# Stepwise mutation of a minibinder against MntR

The target is the transcriptional regulator MntR from Spirochaeta thermophila.

Target sequence: MRQEDLTSRMEDYLEAIYVLAKTKRVARVRDIAEALGVSRSTVSNTLHTLSDKGFIEYAPYDIISLTEEGEEAAKDVFRRHTILKRFFRLVLGAEEQMAEENACRIEHAISEELLERLVQYLEFIQECVPAPFRYDPEKGAFVCEDREDEDVSPPA

Starting minibinder: MKNYALFFKSADQMADYLIKNPGIPDEEYLENVTYASDDPEFLAEVLKKIEEKKGPEAAKLYREVIEHFMTRKEVKKFRKVIEEQ

Structure prediction before any mutation:
């Protein structure tokens, strides 16, 4: 099973390669190093391992490409990341950086079953919970927008 | 089949999004398209909506756009669904 052969670190690399290939047409060692905040020598060592495991191939001009198996693994990690980030942003009101950092940390550990339930919950709240709410950072709490003024109408 | 169409509530909505955003997009676009892209029957309906809005030549172009974000395995499944209608 691919997950037993992939560490969290390897998944980060596959995800970075996937994003670069889809948004910038190519993934190069320099771009991977920049995206992951590591040295080019560290990138080269990890790519060697990924190539040995059959997840990437070296192409001309220092381009890194995903194998068919690598594409599947990379897209799976990216999808997990995206779902978690959306949950943090839309439900918990997390700002972009907080959502991104926590999605990156959690995406490797979350089970597929729990992720599928999370997706179903996101669909449920979009369809069946019509009352708007948001996280209010000044209060440190969630607030219901339709009820803010009714509950705090003090005497003059 | 996974259900990742959370922010495109209909094929019509996704068709409008794709038509509005031609070309090679940024990471946010990739997130939106990947999130929605795992259901080949839904994506086939998206192509039908694009054809209705922009014609059969546009539908061919946007098939290539949709396939750009797919893995090779997903492309094979998608093409089978389109051929079977």
């Amino acid at each position: 099973m691919r997950q037993e052969d992939l560490t969290s670190r390897m998944e980060d690399y596959l995800e970075a390669i996937y994003v670069l290939a889809k948004t910038k047409r190519v993934a190069r060692v320099r771009d991977i190093a920049e995206a992951l905040g590591v040295s080019r020598s560290t990138v080269s060592n990890t790519l060697h391992t990924l190539s040995d495991k059959g997840f990437i191939e070296y192409a001309p001009y220092d381009i890194i490409s995903l194998t068919e198996e690598g594409e599947e693994a990379a897209k799976d990690v990216f999808r997990r990341h995206t779902i978690l980030k959306r949950f943090f942003r839309l439900v918990l009101g997390a700002e972009e950086q907080m959502a991104e950092e926590n999605a990156c940390r959690i995406e490797h550990a979350i089970s597929e079953e729990l992720l599928e339930r999370l997706v179903q919950y996101l669909e449920f709240i979009q369809e069946c919970v019509p009352a708007p709410f948001r996280y209010d950072p000044e209060k440190g709490a969630f607030v219901c927008e339709d009820r803010e003024d009714e509950d705090v109408s003090p005497p003059a | 089949m996974k259900n990742y169409a959370l922010f495109f509530k209909s094929a019509d909505q996704m068709a409008d999004y794709l038509i509005k955003n031609p070309g090679i997009p940024d990471e946010e676009y990739l997130e939106n398209v990947t999130y929605a892209s795992d259901d080949p029957e839904f994506l086939a309906e998206v192509l039908k909506k694009i054809e209705e809005k922009k014609g059969p030549e546009a539908a061919k172009l946007y098939r290539e756009v949709i396939e750009h974000f797919m893995t090779r395995k997903e492309v094979k499944k998608f093409r089978k669904v389109i051929e079977e209608q």

All structures and outcomes below are computed predictions, and none has been tested experimentally.

## 1. Lys2→Thr

The first step mutates binder Lys2, a loop residue that only grazes target Arg79. Against the starting design, which serves as the reference, the mutation is computed to be strongly unfavorable. The binder can no longer be placed reliably, an effect that so faint a contact does not explain.

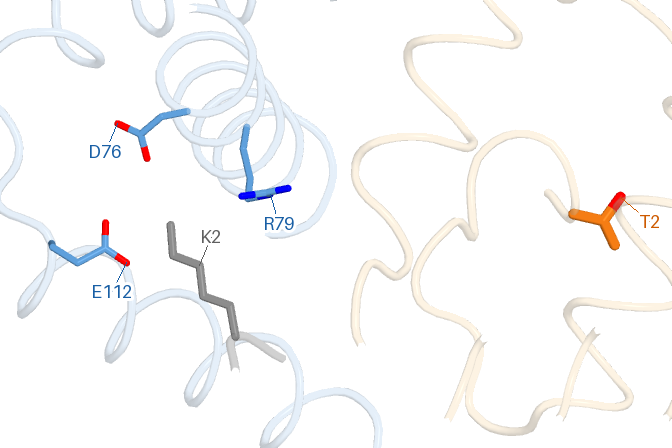
Lys2→Thr on the reference pose near target Asp76, Arg79 and Glu112, with the old side chain gray, the new one orange and target residues blue. In every panel, a dashed line is a polar contact in that particular model; the text follows the consensus of the predictions, so the two can differ.

## 2. Asn3→Arg/Glu31→Asp/Phe69→Gln

Binder Asn3, in a loop, brushes target Val119 and Glu123. Glu31, in helix 2, rests against target Phe78 and Thr82 and forms a salt bridge with Lys85, but lies near the like charge of Glu100. Phe69, in helix 4, makes backbone hydrogen bonds to target Tyr18 and Lys75.

The combination is computed to be highly unfavorable and yields no dependable complex. The shorter aspartate or the lost aromatic ring could contribute, but their effects cannot be separated.

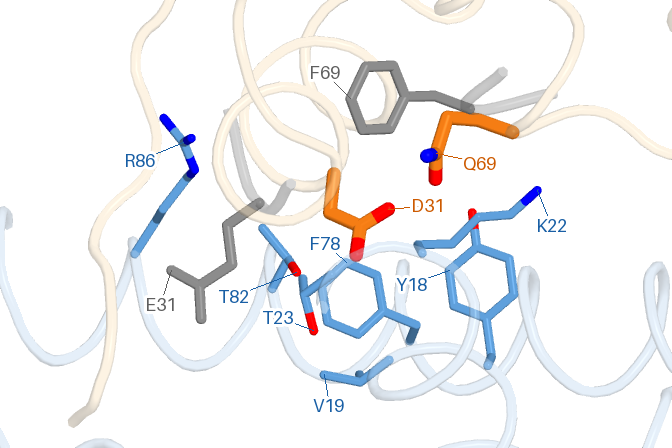
Glu31→Asp and Phe69→Gln on the reference pose, with target Tyr18, Lys22, Phe78 and Thr82.

## 3. Leu30→Glu/Asp38→Gly/Met70→Ile

On binder helix 2, Leu30 nestles among target Tyr18, Val19, Lys22, Thr23 and Phe78, while Asp38 pairs with target Arg79. Binder Met70, in a loop, lightly contacts target Lys22 and Lys75.

Together the mutations are computed to be very unfavorable, leaving the binder's position uncertain. Putting a charge into a largely nonpolar patch is plausibly costly, as is trading a salt bridge for a helix-weakening glycine, though neither is tested alone.

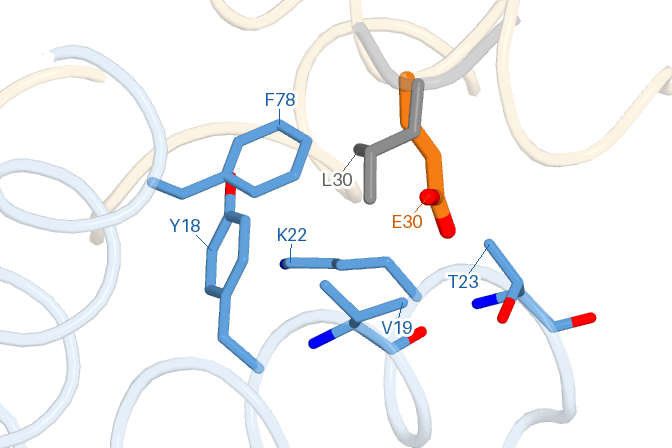
Leu30→Glu on the reference pose, among target Tyr18, Val19, Lys22, Thr23 and Phe78.

## 4. Ser37→Tyr

Binder Ser37, in helix 2, hydrogen-bonds to target Lys75. Its replacement is computed to be roughly neutral, so the reference stands.

The tyrosine only skims Lys75. Elsewhere, binder Leu6 and Thr34 gain contacts with target Arg86 and Arg79 respectively, while binder Asn32 loses its hydrogen bond to Arg86 and binder Arg72 its packing against target Glu71. These changes may offset one another, and the serine's bond appears dispensable.

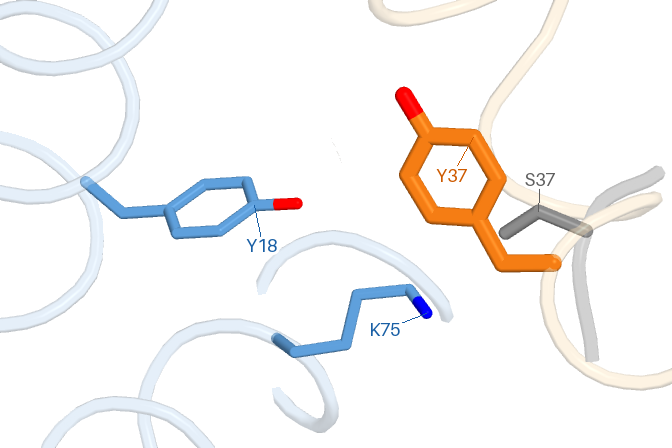
Ser37→Tyr beside target Tyr18 and Lys75.

## 5. Pro25→Leu

Binder Pro25 lies in the loop before helix 2, in marginal contact with target Thr23. Leucine here is computed to be strongly unfavorable, and no clear binding arrangement emerges. The contacts offer no explanation, although proline's rigid backbone may help position the helix that follows.

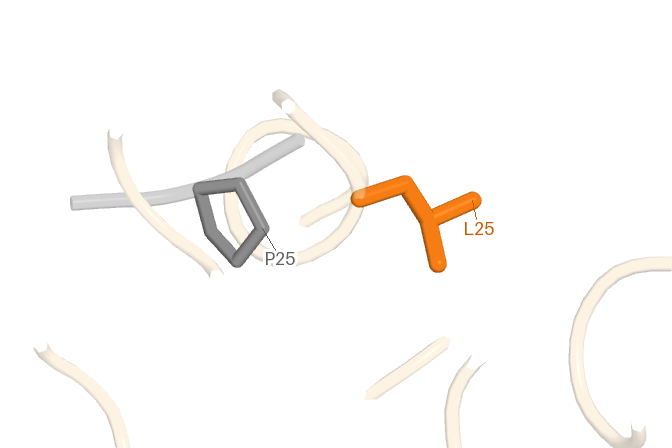
Pro25→Leu on the reference pose, with no target residue near enough to draw.

## 6. Lys73→Asn

In binder helix 5, Lys73 lies against target Glu72. This step is computed to be markedly unfavorable.

Asn73 hydrogen-bonds to target Glu71, and the binder shifts. Binder Lys9 gains a salt bridge to target Glu127, and binder Phe69 a backbone hydrogen bond to target Lys22. However, binder Glu27 leaves target Val19 and approaches the like charge of Glu96, while binder Leu30 loses target Tyr18 and Val19. The new polar bonds apparently cannot make up for this lost packing. A long, positive side chain may suit the acidic surface facing position 73.

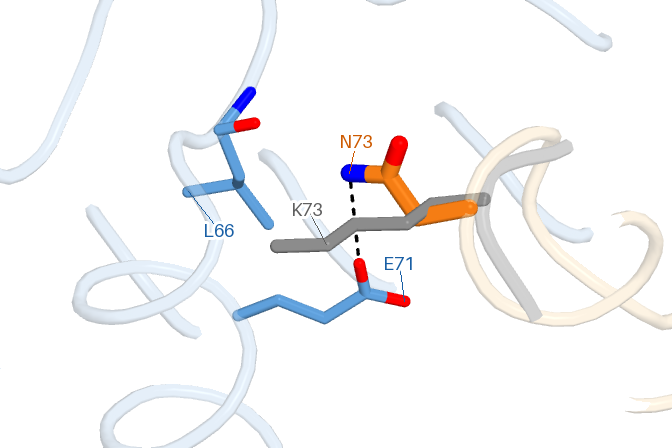
Lys73→Asn near target Leu66 and Glu71, with the old binder superimposed on the new pose.

## 7. Leu6→Ala/Phe7→Met/Lys73→Val

The binder loop residues Leu6 and Phe7 lean on target Leu122 and Arg86 respectively, and binder Lys73 meets target Glu72. Changing all three is computed to be very unfavorable, with no trustworthy placement. Reduced hydrophobic cover and the missing positive charge are both possible causes.

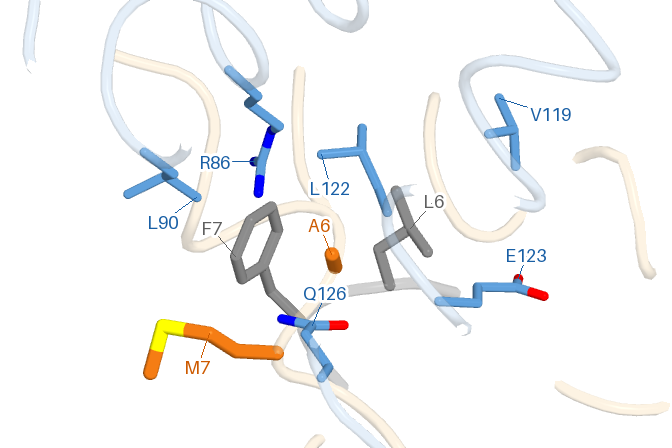
Leu6→Ala and Phe7→Met on the reference pose, near target Arg86, Leu90 and Leu122.

## 8. Leu6→Thr

Here binder Leu6, the partner of target Leu122, changes alone. The mutation is computed to be strongly unfavorable, and the complex is again poorly defined. Threonine is shorter and more polar, so it probably cannot reproduce the contact between the two leucines.

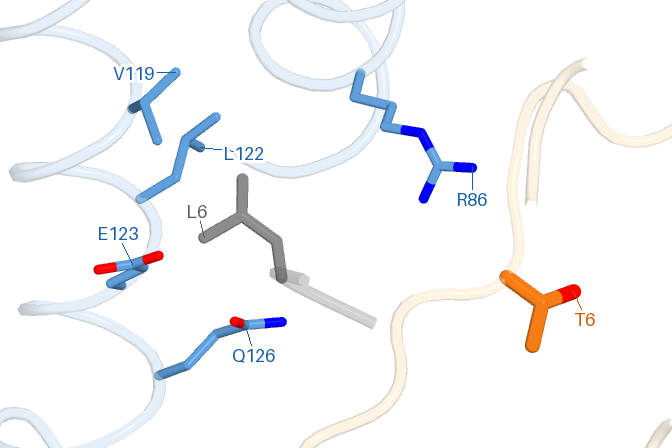
Leu6→Thr on the reference pose, facing target Arg86, Val119 and Leu122.

## 9. Phe69→His

Binder Phe69 engages target Tyr18 and Lys75 through backbone hydrogen bonds. Histidine is computed to be highly unfavorable and gives no reliable pose. Since histidine could make the same backbone bonds, they do not account for the result. The larger, nonpolar ring may instead support the binder's own fold or its fit to the target.

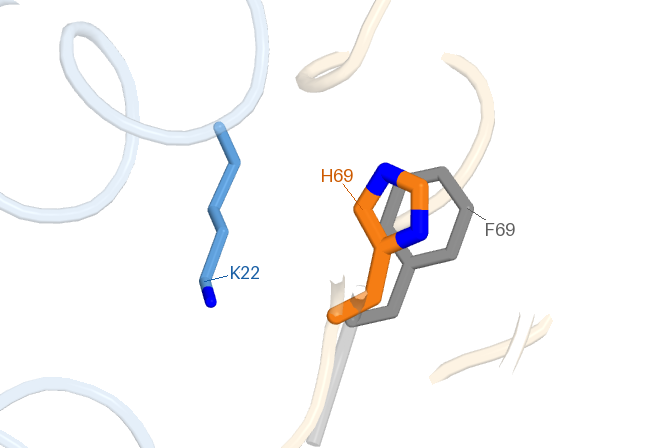
Phe69→His on the reference pose, beside target Lys22.

## 10. Glu31→His

Binder Glu31 contacts target Phe78 and Thr82, pairs with Lys85 and sits close to the acidic Glu100. The mutation is computed to be favorable, and this variant becomes the reference.

His31 keeps the Phe78 and Thr82 contacts, reaches target His81 and hydrogen-bonds to Thr82. Binder Leu6 also gains target Arg86, and binder Thr34 gains target Arg79. In this setting, broader packing and relief from the nearby negative charge may outweigh the lost salt bridge.

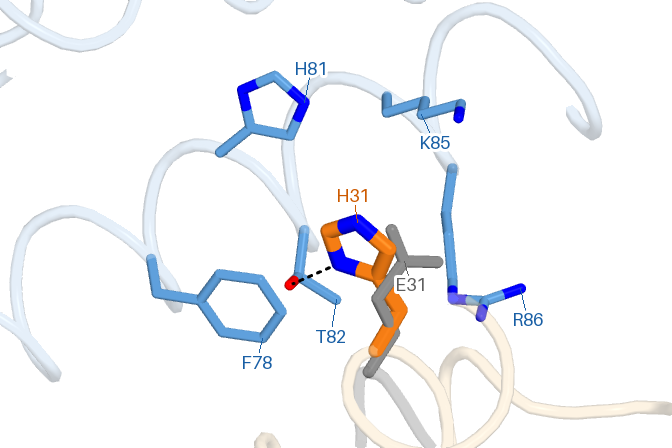
Glu31→His with target Phe78, His81, Thr82, Lys85 and Arg86.

## 11. Asn3→Lys/His31→Glu/Tyr35→Glu

In the new reference, binder Asn3 grazes target Arg86, and binder His31 contacts target Phe78, His81 and Thr82. Binder Tyr35, in helix 2, lies against target Arg79, Ile83 and Val119 and hydrogen-bonds to Glu123.

This set is computed to be strongly unfavorable, and the binder finds no convincing position. Two well-connected residues change at once, so the step cannot assign a cause.

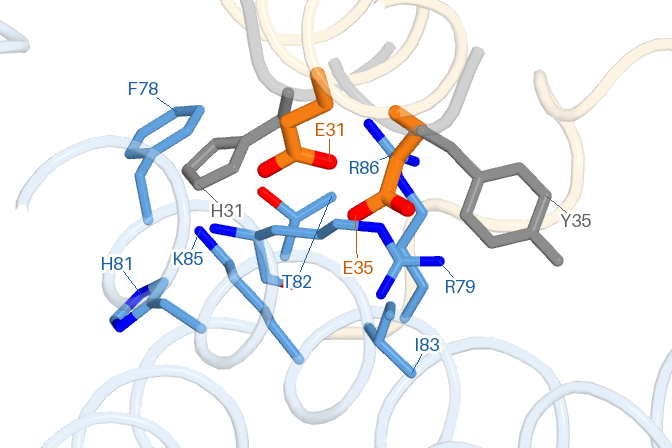
His31→Glu and Tyr35→Glu on the reference pose, near target Phe78, Arg79, Thr82 and Ile83.

## 12. Tyr35→Glu

This step isolates the mutation of binder Tyr35, which spans target Arg79, Ile83, Val119 and Glu123. It too is computed to be strongly unfavorable, with no dependable complex, and so could alone account for the preceding result. Tyrosine offers a ring to the nonpolar residues and a hydroxyl to Glu123. Glutamate probably covers the former poorly and repels the latter.

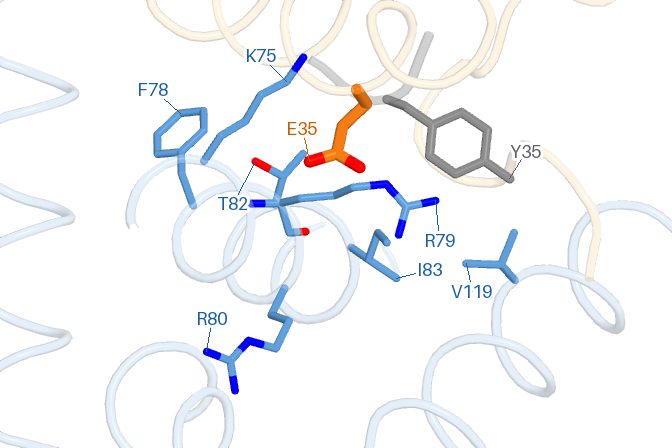
Tyr35→Glu on the reference pose, near target Arg79, Ile83 and Val119.

## 13. Leu6→Ile/Leu30→Gln/Phe69→Met

Binder Leu6 now contacts target Arg86 and Leu122, and binder Leu30 sits against target Tyr18, Val19, Lys22 and Phe78. Binder Phe69 only skirts target Tyr18, Lys22 and Lys75.

The triple mutation is computed to be very unfavorable, leaving the placement unresolved. A polar glutamine in the Leu30 patch is a reasonable suspect, but so are the altered shapes at positions 6 and 69.

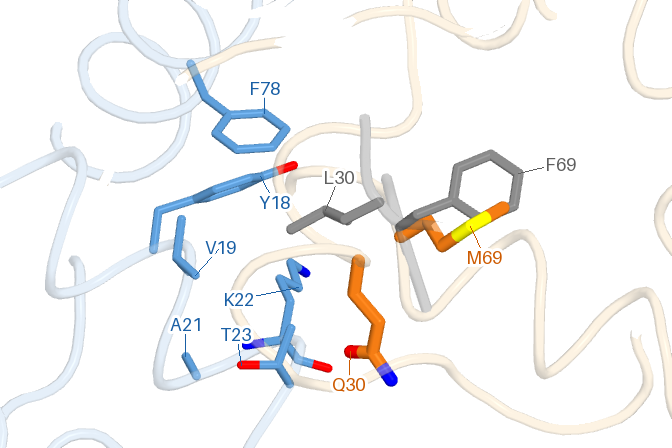
Leu30→Gln and Phe69→Met on the reference pose, near target Tyr18, Val19, Lys22 and Phe78.

## 14. Glu27→Met/His31→Glu/Tyr62→His

On binder helix 2, Glu27 touches target Val19, and His31 contacts target Phe78, His81 and Thr82. Binder Tyr62, in helix 4, has no persistent target contact. The combination is computed to be favorable, and all three mutations pass into the reference.

Met27 reaches both Val19 and Phe78. The restored Glu31 keeps Phe78 and Thr82 and now forms a salt bridge with target Arg86, while His62 still has no lasting contact. Binder Lys9 gains target Gln126, binder Asp26 gains target Thr23, and binder Asp38 pairs with target Lys75. Binder Ser37 loses its bond to Lys75, and binder His68 its packing against target Lys22.

Methionine plausibly suits the nonpolar patch better than glutamate, although no variant isolates its contribution. The best residue at position 31 may depend on its surroundings.

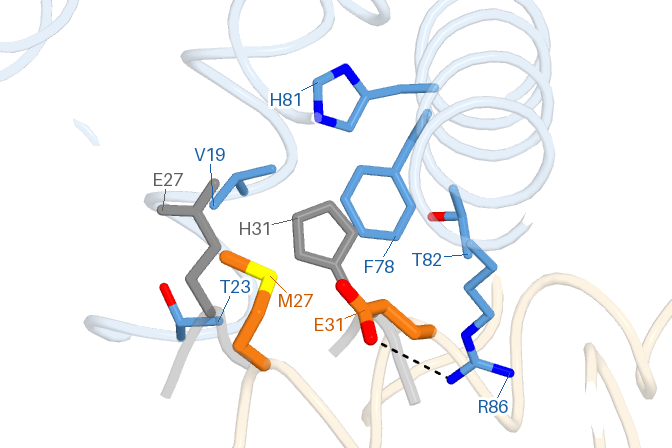
His31→Glu and Glu27→Met with target Val19, Phe78, Thr82 and Arg86.

## 15. Tyr17→Pro

Binder Tyr17, in helix 1, rests on target Pro154. Proline at this position is computed to be strongly unfavorable.

Pro17 holds no steady target contact, and the binder shifts, separating its Lys9 from target Gln126 and its Asp26 from target Thr23. Proline lacks both the aromatic ring and the backbone amide hydrogen, so it may remove a contact and distort the helix at once.

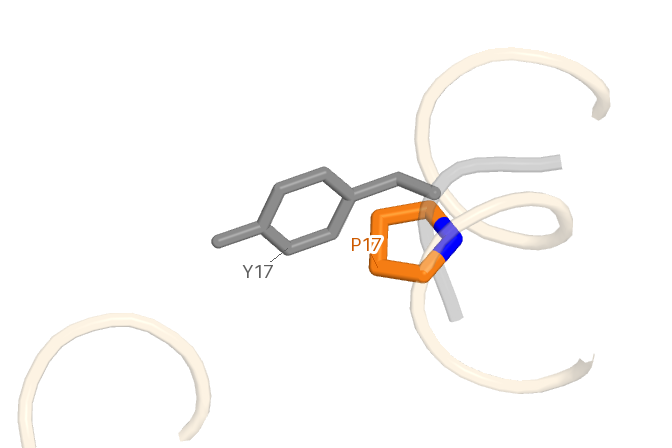
Tyr17→Pro with the old binder superimposed on the new pose and no target residue near enough to draw.

## The resulting design and the target's preferences

The best design comes from step 14 and differs from the start only by Glu27→Met/Tyr62→His. It is computed to be far more favorable than the start, with a confidently predicted interface.

Final sequence: MKNYALFFKSADQMADYLIKNPGIPDMEYLENVTYASDDPEFLAEVLKKIEEKKGPEAAKLHREVIEHFMTRKEVKKFRKVIEEQ

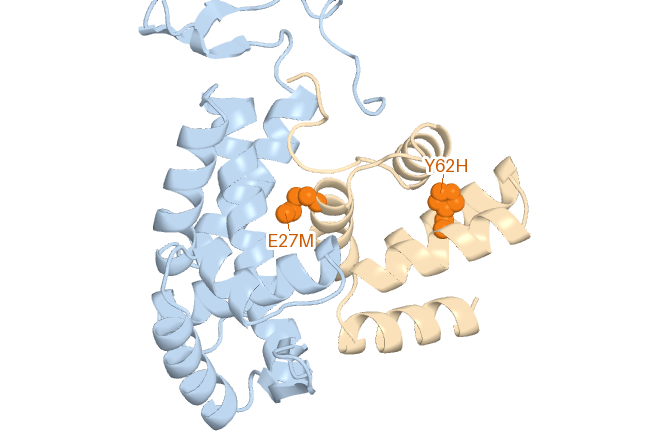
The final complex, with the target pale blue, the binder pale orange and side chains that differ from the start as orange spheres.

The predictions favor a binder whose helix 2 presents nonpolar side chains, Met27 and Leu30, to the target surface around Val19 and Phe78. Further along, binder Tyr35 supplies a ring for target Arg79 and Val119 and a hydroxyl for Glu123. Binder Leu6 covers target Leu122, and binder Tyr17 meets target Pro154.

Complementary charges surround this packing in the model. Binder Glu31 pairs with target Arg86, though histidine also serves at that position, and binder Asp38 pairs with target Lys75 and Arg79. The basic binder residues Arg72, Lys73 and Lys76 face the target's acidic Glu68, Glu71 and Glu72.

On the binder, the predictions argue against acid at position 35, a small polar residue at 6, asparagine at 73 and proline at 17. Polar residues at 30 also look risky, though they are tested only in combination. The predictions likewise favor keeping Lys2, Pro25 and Phe69, which appear to matter more than their modest target contacts suggest.